The starting design was an antibody Fv set against small ribosomal subunit protein bS6 from a Chlamydiota bacterium, where it lay across a helix, the loop that follows it and a neighbouring strand.

Target sequence: MSKQQRVRLYEGMYILKSTLGEEAHQKALERIFGIITAQGGEVKKLFDMGRRRLAYEIKENREGHYILIFFEAPSSGLIEINRENGFHEDLLRSMIITAEVVPEEISFKQLVQV

Starting design: VH: EVQLQQSGAELVKPGASVKLSCTASGFTDTRGFMHWVKQRPEQGLEWIGRIYPANGIIKYDPKFQGKATITADTSSNSAYLQLSSLTSEDTAVYYCSRDEGAYPFAYWGQGTLVTVSA VL: DIQMTQSPSSLSASLGGKVTITCKASQDIGKVIAWYQHKPGKGPRLLIHYSKLFAPGIPSRFSGSGSGRDYSFSISNLEPEDIATYYCLQRVNSYTFGGGTKLEIK

Folding the sequences together gives this model.
């Protein structure tokens, strides 16, 4: 008998190094997707929010490439997703929260400005 | 070598049920989704559903709810597709497929032909 | 449910030429689209995912583009081994394959 693990929808803000060439950027994204799928998750939608100035310097970067990813995953997998995100050298920061819907569109005002 | 090996062709009568199998070998990470996909003769591909074998979470396309039952056996690295109340519309090649990290449907089995004939 | 309208359903082109296949989604799918090559007797082969990212070992004469609801896939410098049926796949909320495009080379 196994407990059914609850799949939840999440919203993750991912900030990549903005200095990556196209091939390196592609590989950084592929690694992010792989971290999610390795835990039984599925990427539902991705919004490329563009290059933005960081509120403070991270790993000698003053700018980051912001990507918003909506994904489903078993809640039990989030610890490992966050751990693996922490080892991702091209990922400056990630922040994952629960979400209720996958939006059809996103404005930057909705996501970042406080 | 990475392989998805599917069970052999089936010839079955209307109203019967059939259970197809797909066995994974050569994978270093055995926790990926296993998918089932249908292709009727001279038709396109239709996703049936998937299972995450490590925890048994299943998702079906609504069109296959009640028609298809997907199960898995982690001890044999196998996934199964059971089709019930067979009709001529169920005559098709059925594929299993597995993700590889970020790559959706990266590996595919050879397909299993199911023929429903009176 | 997200519908994928793939066009054309079939096409014929010359060796060395270029073809373009389109898929239109019924709603914005955020580039979460993949393209597959399917030859009889084999399982499909992943070519492109996330609109334009190559799968391993895929030659650069294949390409993809698009965003929102509108996506394109192209093959340049057509070779005899490119005879196949091509499918797009969206994977937002569920999985929907396009209707397929049979490619013939004359």
């Amino acid at each position: 008998m196994s407990k059914q693990q609850r799949v939840r929808l999440y919203e993750g803000m991912y900030i990549l190094k903005s200095t990556l060439g196209e091939e390196a950027h592609q590989k950084a994204l592929e690694r992010i997707f792989g971290i999610i799928t390795a835990q039984g998750g599925e990427v539902k939608k991705l919004f490329d929010m563009g290059r933005r100035r960081l509120a403070y310097e991270i790993k000698e970067n003053r700018e980051g490439h912001y990507i918003l990813i909506f994904f489903e995953a078993p809640s039990s997998g989030l610890i490992e997703i966050n751990r693996e995100n922490g080892f991702h050298e091209d990922l400056l920061r990630s922040m994952i929260i629960t979400a209720e819907v996958v939006p059809e569109e996103i404005s930057f005002k909705q996501l970042v400005q406080v | 070598e990475v392989q998805l090996q599917q069970s052999g062709a089936e010839l079955v009568k209307p109203g019967a049920s059939v259970k197809l199998s797909c066995t994974a070998s050569g994978f270093t990470d055995t926790r990926g989704f296993m998918h089932w996909v249908k292709q009727r003769p001279e038709q396109g591909l239709e996703w049936i559903g998937r299972i995450y074998p490590a925890n048994g979470i299943i998702k079906y396309d609504p069109k296959f709810q009640g028609k298809a039952t997907i199960t898995a056996d982690t001890s044999s690295n196998s996934a199964y597709l059971q089709l019930s109340s067979l009709t001529s519309e169920d005559t098709a090649v059925y594929y299993c497929s597995r993700d590889e990290g970020a790559y959706p449907f990266a590996y595919w089995g050879q397909g299993t032909l199911v023929t429903v004939s009176a | 449910d997200i519908q994928m309208t793939q066009s054309p359903s079939s096409l014929s082109a010359s060796l060395g030429g270029k073809v373009t296949i389109t898929c239109k989604a019924s709603q914005d799918i955020g580039k979460v689209i993949a393209w597959y090559q399917h030859k009889p007797g084999k399982g499909p082969r992943l070519l492109i995912h996330y609109s334009k990212l190559f799968a391993p070992g895929i030659p650069s004469r294949f390409s993809g583009s698009g965003s929102g609801r509108d996506y394109s896939f192209s093959i340049s410098n057509l070779e005899p081994e490119d005879i196949a049926t091509y499918y797009c796949l969206q994977r937002v909320n569920s999985y929907t394959f396009g209707g397929g495009t049979k490619l013939e080379i004359k």

All structures and binding effects described here were predicted by computation, and none was measured in a laboratory. Binder residues carry the prefix VH or VL and are numbered sequentially along each chain.

Along the target helix, VL L53 and F54 met Q26, VH Y103 hydrogen-bonded to E30, VH A102 and VL Y50 rested against F33, and the backbone of VH G101 bonded to T37. VH F33 and Y52 covered the loop around target G40. On the strand, VH R50 formed a salt bridge and VL Y95 a hydrogen bond with target E42, while VL D28 paired with target K45. Each candidate was built on the best design so far, called the reference, and compared with it.

The first candidate carried VL I29P, at a CDR-L1 isoleucine that only grazed target K45. This variant was predicted to engage the target about as strongly as the reference did, and it was not kept. The proline stayed at the margin. Backbone hydrogen bonds to target K44 appeared nearby while the VL D28 salt bridge was lost, so gains and losses may have cancelled.

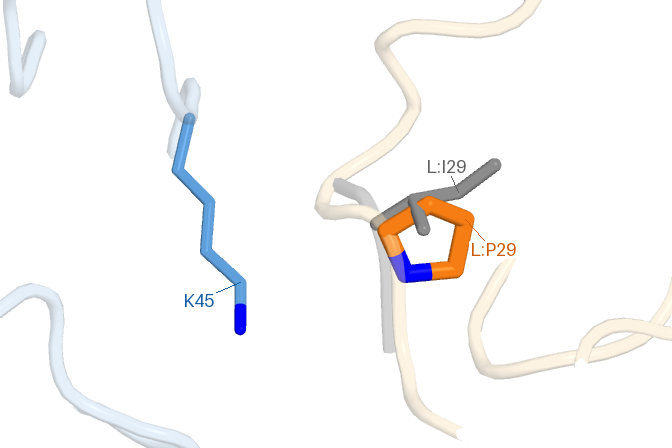
VL I29P beside target K45, with the old side chain in gray, the new one in orange and the target's residues in blue. Dashes in these pictures mark polar contacts in a single prediction; the description keeps to bonds found in a majority of the models.

VH K59T replaced a CDR-H2 lysine that sat close to the like charge of target K44. When it was introduced, predicted binding declined. Threonine made no lasting contact, and VH N55 and I57 lost their packing against target Q5 and V7, respectively. Relieving the repulsion apparently did not make up for loosening this edge of the interface.

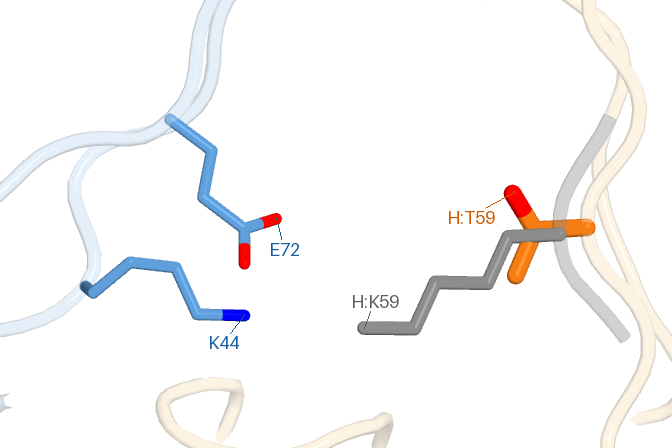
VH K59T with target K44 and E72.

VL H49N altered a framework histidine at the fringe of target E30. The calculation flagged a possible affinity loss. Asparagine had no steady hold on the target, and VH A102 also came away from target E30, suggesting that the histidine helped to seat that part of the helix.

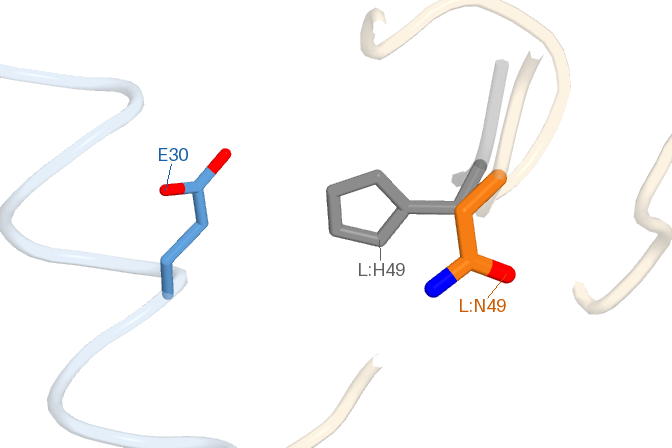
VL H49N near target E30.

VH Y52W enlarged a CDR-H2 tyrosine that hydrogen-bonded to the backbone of target A38 and lay over Q39 and G40. The variant was expected to engage the target about as well as the reference, which stayed in place. Tryptophan covered target A38 and G40 without the hydrogen bond, a hint that a broad ring mattered more here than a hydroxyl.

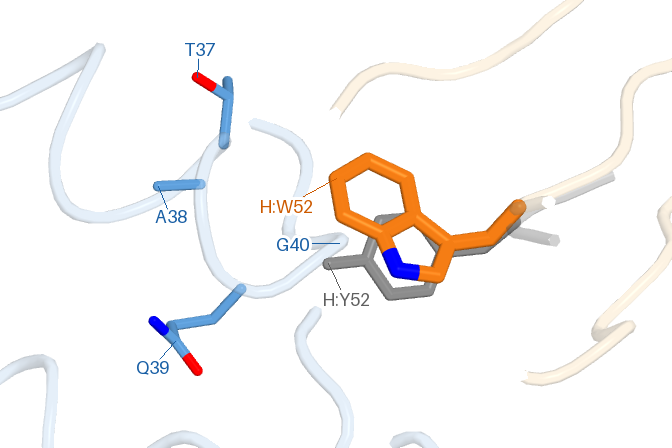
VH Y52W against target T37, A38, Q39 and G40.

VL L53R put a charge in place of the CDR-L2 leucine that leaned on target Q26. With it, modelled binding fell sharply. The binder could no longer be placed reliably, so no contacts explain the result. Perhaps a long, strongly hydrated side chain could not stand in for compact nonpolar packing.

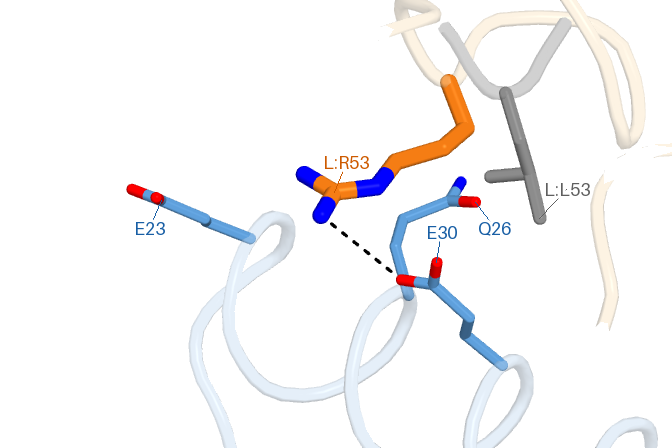
VL L53R with target E23, Q26 and E30.

VL R91Y exchanged a CDR-L3 arginine that lightly brushed target E42, V43 and K44. The prediction pointed to a large affinity loss and yielded no trustworthy bound arrangement. A rigid ring may have been hard to fit where a flexible chain had been, though this was conjecture.

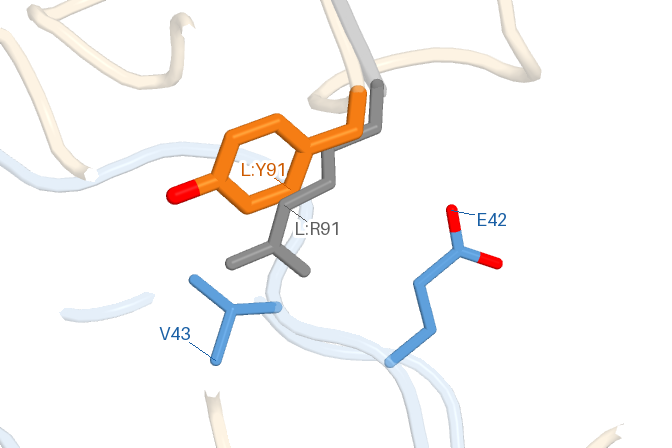
VL R91Y laid onto the reference's pose, with target E42 and V43.

VH F33H + VL N93D changed a CDR-H1 ring resting on target G40 and a CDR-L3 asparagine just within reach of target K44. In the model, this variant engaged the target about as strongly as the reference and was set aside. Histidine preserved the ring contact, while aspartate remained peripheral and formed no salt bridge, which probably explains why the added charge brought no evident benefit.

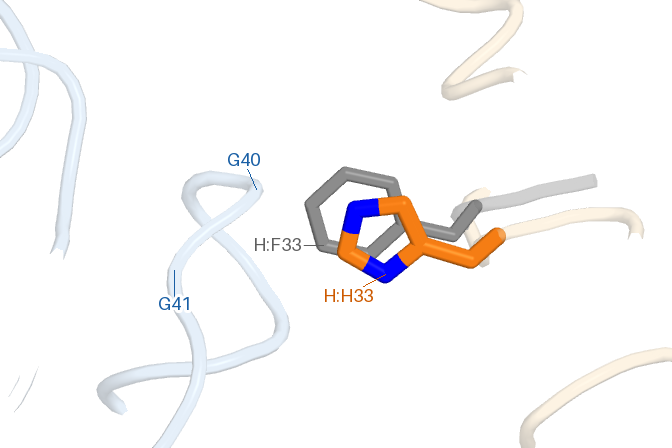
VH F33H over target G40 and G41.

VL V32L + VL F54G involved a CDR-L1 valine lying against target K44 and K45 and a CDR-L2 residue whose backbone bonded to target Q26. When the pair was introduced, computed binding declined. Leucine contacted target F33 and V43 instead, glycine lost the backbone bond, and VL Y95 lost its hydrogen bond to target E42. Either the extra bulk or a more flexible loop could have been responsible.

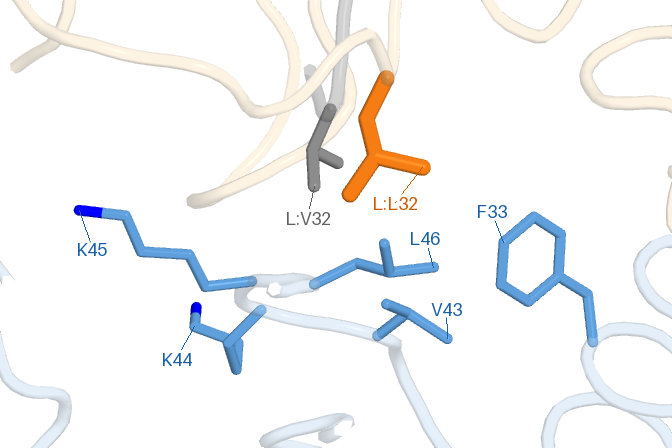
VL V32L among target F33, V43, K44, K45 and L46.

VH D29G + VH Y52V removed a CDR-H1 aspartate with no stable target contact and the tyrosine spanning target A38 to G40. A large affinity loss was predicted. Glycine made no contact either, and valine scarcely reached target G40. Uncovering the loop was the likelier cause, although an effect of glycine on the shape of CDR-H1 could not be excluded.

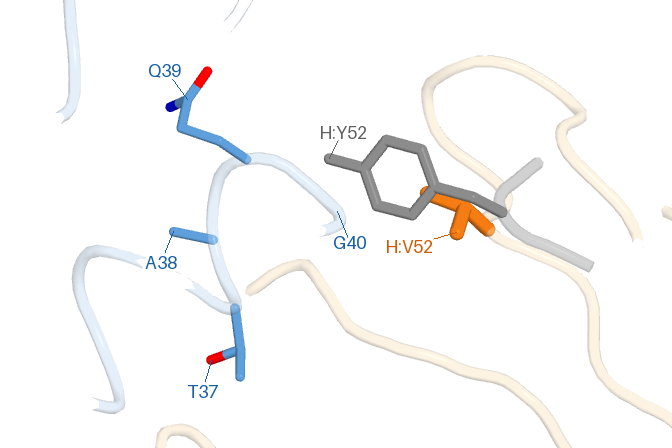
VH Y52V with target T37 through G40.

VH Y103L + VL G30P replaced the CDR-H3 tyrosine bonded to target E30 and a CDR-L1 glycine skimming target K45 and L46. The variant was predicted to engage the target far less strongly than the reference, with no dependable complex to inspect. Leucine lacks a hydroxyl, and proline restricts the backbone and removes its amide hydrogen, so either could have done the damage.

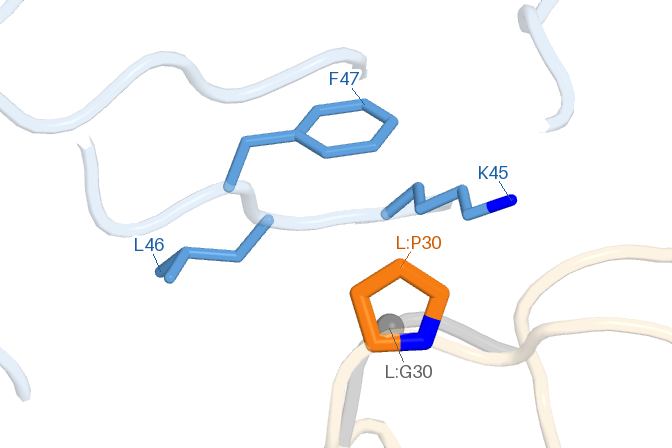
VL G30P laid onto the reference's pose, with target K45, L46 and F47.

VH R50H + VL Y50K changed the CDR-H2 arginine paired with target E42 and the CDR-L2 tyrosine against target F33. With both in place, predicted binding dropped steeply, and the binder's position became uncertain. Histidine is shorter than arginine and mostly neutral, and lysine offers no ring, so both the salt bridge and the aromatic packing plausibly suffered.

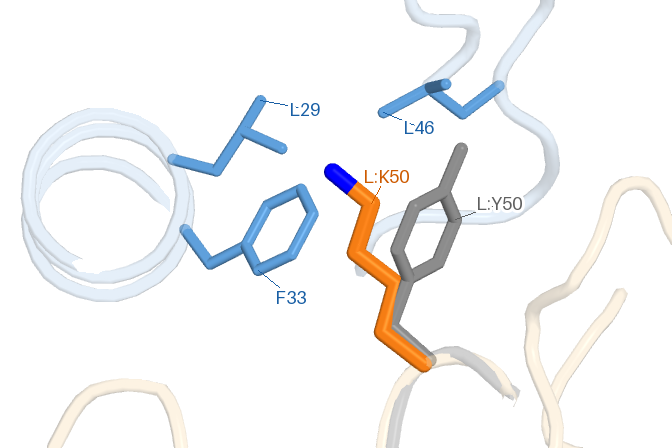
VL Y50K laid onto the reference's pose, with target L29, F33 and L46.

VH R31K + VL K31L altered a CDR-H1 arginine that grazed target A38 and Q39 and a CDR-L1 lysine with no settled partner. The calculation flagged a possible affinity gain, and this candidate became the reference. VH K31 stayed peripheral, but VL L31 now packed against target L46. The backbones of VL R91 and V92 bonded to target K44, although the VL D28 salt bridge was lost. The new hydrophobic contact was the most plausible source of the gain, but neither substitution was tested alone.

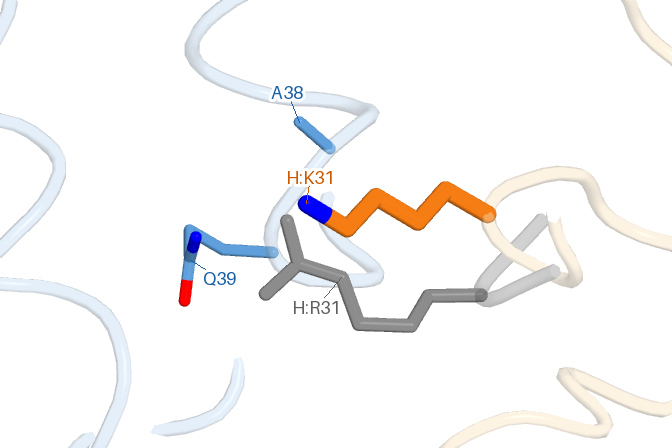
VH R31K beside target A38 and Q39.

On that background, VH Y52F took the hydroxyl off the tyrosine bonded to the backbone of target A38. The variant was predicted to engage the target more strongly than the reference did, and replaced it. Phenylalanine still covered target Q39 and G40. A hydroxyl must shed water to enter an interface, and its hydrogen bond here may not have repaid that cost.

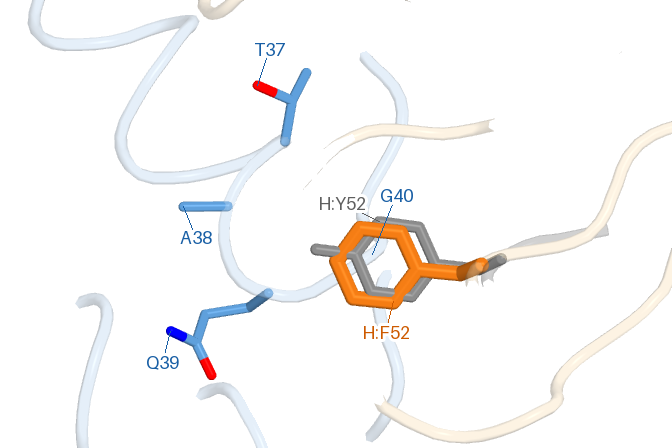
VH Y52F against target T37, A38, Q39 and G40.

VL Y50R + VL L53F changed the tyrosine then lying on target F33 and V43 and the leucine at target Q26. When they were introduced, modelled binding declined. Arginine lay along target L29 and F33, and phenylalanine still met Q26. However, VL F54 lost its backbone bond, and VL H49 lost the hydrogen bond and packing it had by then acquired with target E30. The new side chains may have shifted CDR-L2 on the helix.

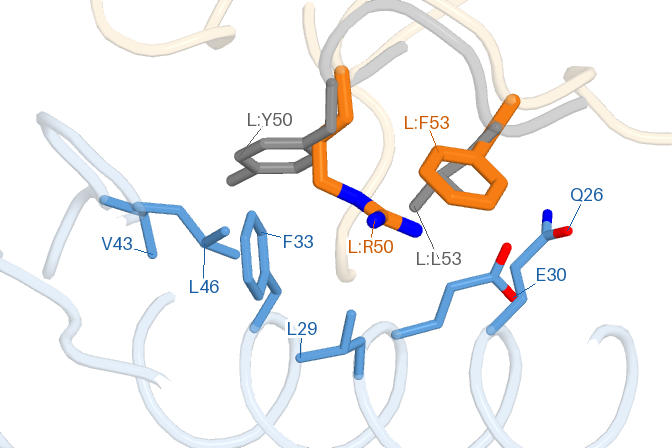
VL Y50R + VL L53F with target Q26, L29, E30, F33, V43 and L46.

VH F52L + VL Y95K replaced the ring over target Q39 and G40 and the CDR-L3 tyrosine bonded to target E42. The prediction indicated an affinity loss. Lysine formed a salt bridge with target E42, but leucine reached only G40, and nearby packing on target A38 and P74 disappeared. The new charge pair seemingly could not offset the reduced surface contact.

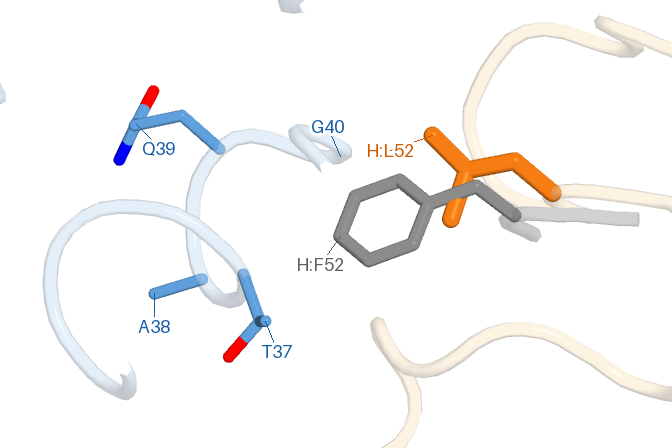
VH F52L with target T37 through G40.

VL R91G removed the side chain that brushed target E42, V43 and K44. This variant was computed to engage the target about as strongly as the reference, so arginine stayed. Glycine remained marginally close to target V43 and K44, and other contacts were unchanged. The arginine thus seemed dispensable, and the earlier result with tyrosine more likely reflected the ring that was added.

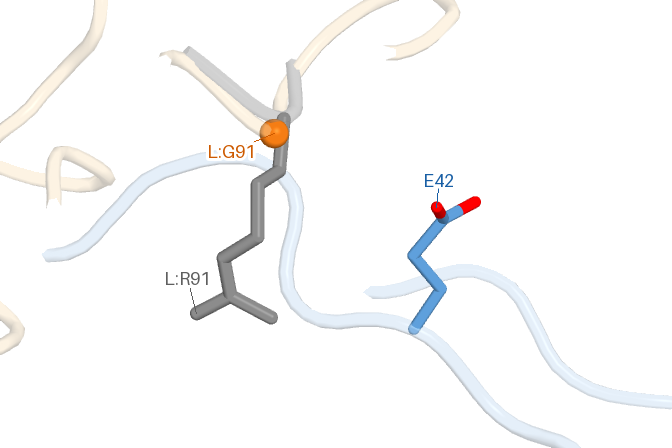
VL R91G near target E42.

VH F33Y + VH R50L modified the ring on target G40 and the arginine paired with target E42. With these substitutions, predicted binding declined. Tyrosine kept the packing and added a hydrogen bond to the backbone of target G40, while leucine hardly reached E42. The missing salt bridge probably outweighed the new bond, in keeping with the earlier candidate that contained VH R50H.

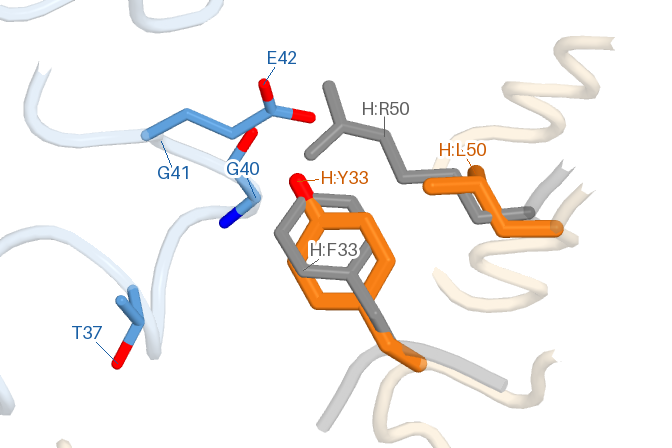
VH F33Y + VH R50L with target T37, G40, G41 and E42.

VH A102P + VL V92S changed a CDR-H3 alanine set against target E30 and F33 and a CDR-L3 valine that touched target K44 and bonded to it through its backbone. The calculation flagged a possible affinity gain, and both were kept. Proline extended the packing to target G34, whose lack of a side chain leaves room on the helix. Serine retained the backbone bond and traded packing for a hydrogen bond to the backbone of target K44. Better filling, a stiffer loop or the added bond could each have contributed.

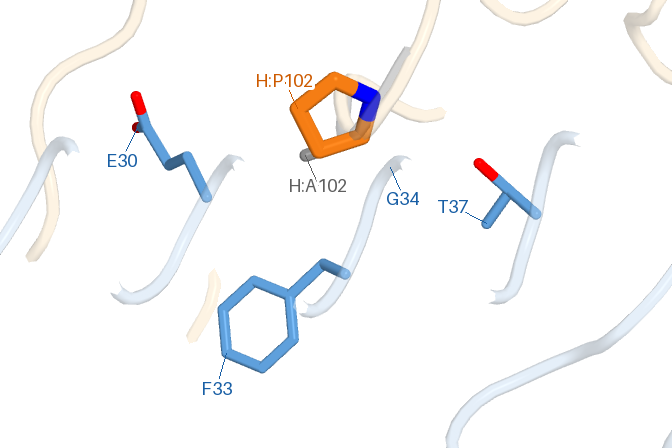
VH A102P against target E30, F33, G34 and T37.

That candidate was the best overall. It carried VH R31K + Y52F + A102P and VL K31L + V92S, its interface was modelled with confidence, and it was predicted to bind far better than the starting design.

Final design: VH: EVQLQQSGAELVKPGASVKLSCTASGFTDTKGFMHWVKQRPEQGLEWIGRIFPANGIIKYDPKFQGKATITADTSSNSAYLQLSSLTSEDTAVYYCSRDEGPYPFAYWGQGTLVTVSA VL: DIQMTQSPSSLSASLGGKVTITCKASQDIGLVIAWYQHKPGKGPRLLIHYSKLFAPGIPSRFSGSGSGRDYSFSISNLEPEDIATYYCLQRSNSYTFGGGTKLEIK

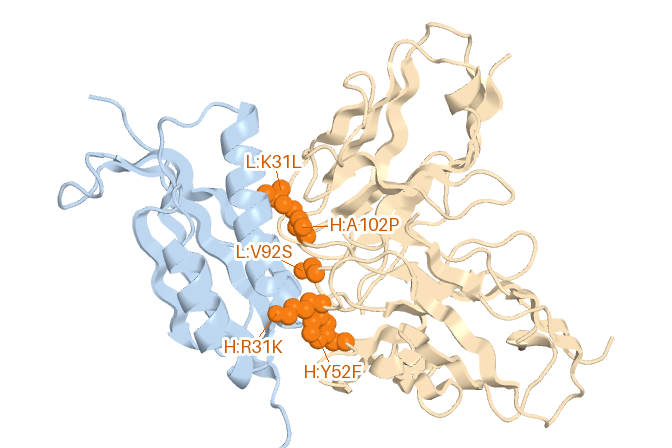
The final complex, with the target in pale blue, the binder in pale orange and the side chains that differ from the start as orange spheres.

Taken together, the predictions favored close packing around well-placed polar anchors. Over the target's A38 to G40 stretch they favored an aromatic ring at VH 52, with phenylalanine the only improvement isolated by a single substitution, and the best design also kept a ring at VH 33. On the helix they favored proline at VH 102, tyrosine at VH 103 and histidine at VL 49 around target E30, tyrosine at VL 50 against target F33, and leucine at VL 53 by target Q26. On the strand they favored arginine at VH 50 and tyrosine at VL 95 for target E42, a hydrophobic side chain at VL 31 and glycine at VL 30 for target L46, and a small hydrogen-bonding residue at VL 92 for the backbone of target K44. Many of these preferences rested on paired substitutions and were correspondingly less certain.

The predictions disfavored candidates with aliphatic side chains at VH 52, positive charges at VL 50 or VL 53, tyrosine at VL 91, or threonine in place of VH K59, despite that lysine's like-charged neighbour. A new hydrogen bond or salt bridge brought no predicted gain when the same candidate gave up the ring at VH 52 or the arginine that held target E42.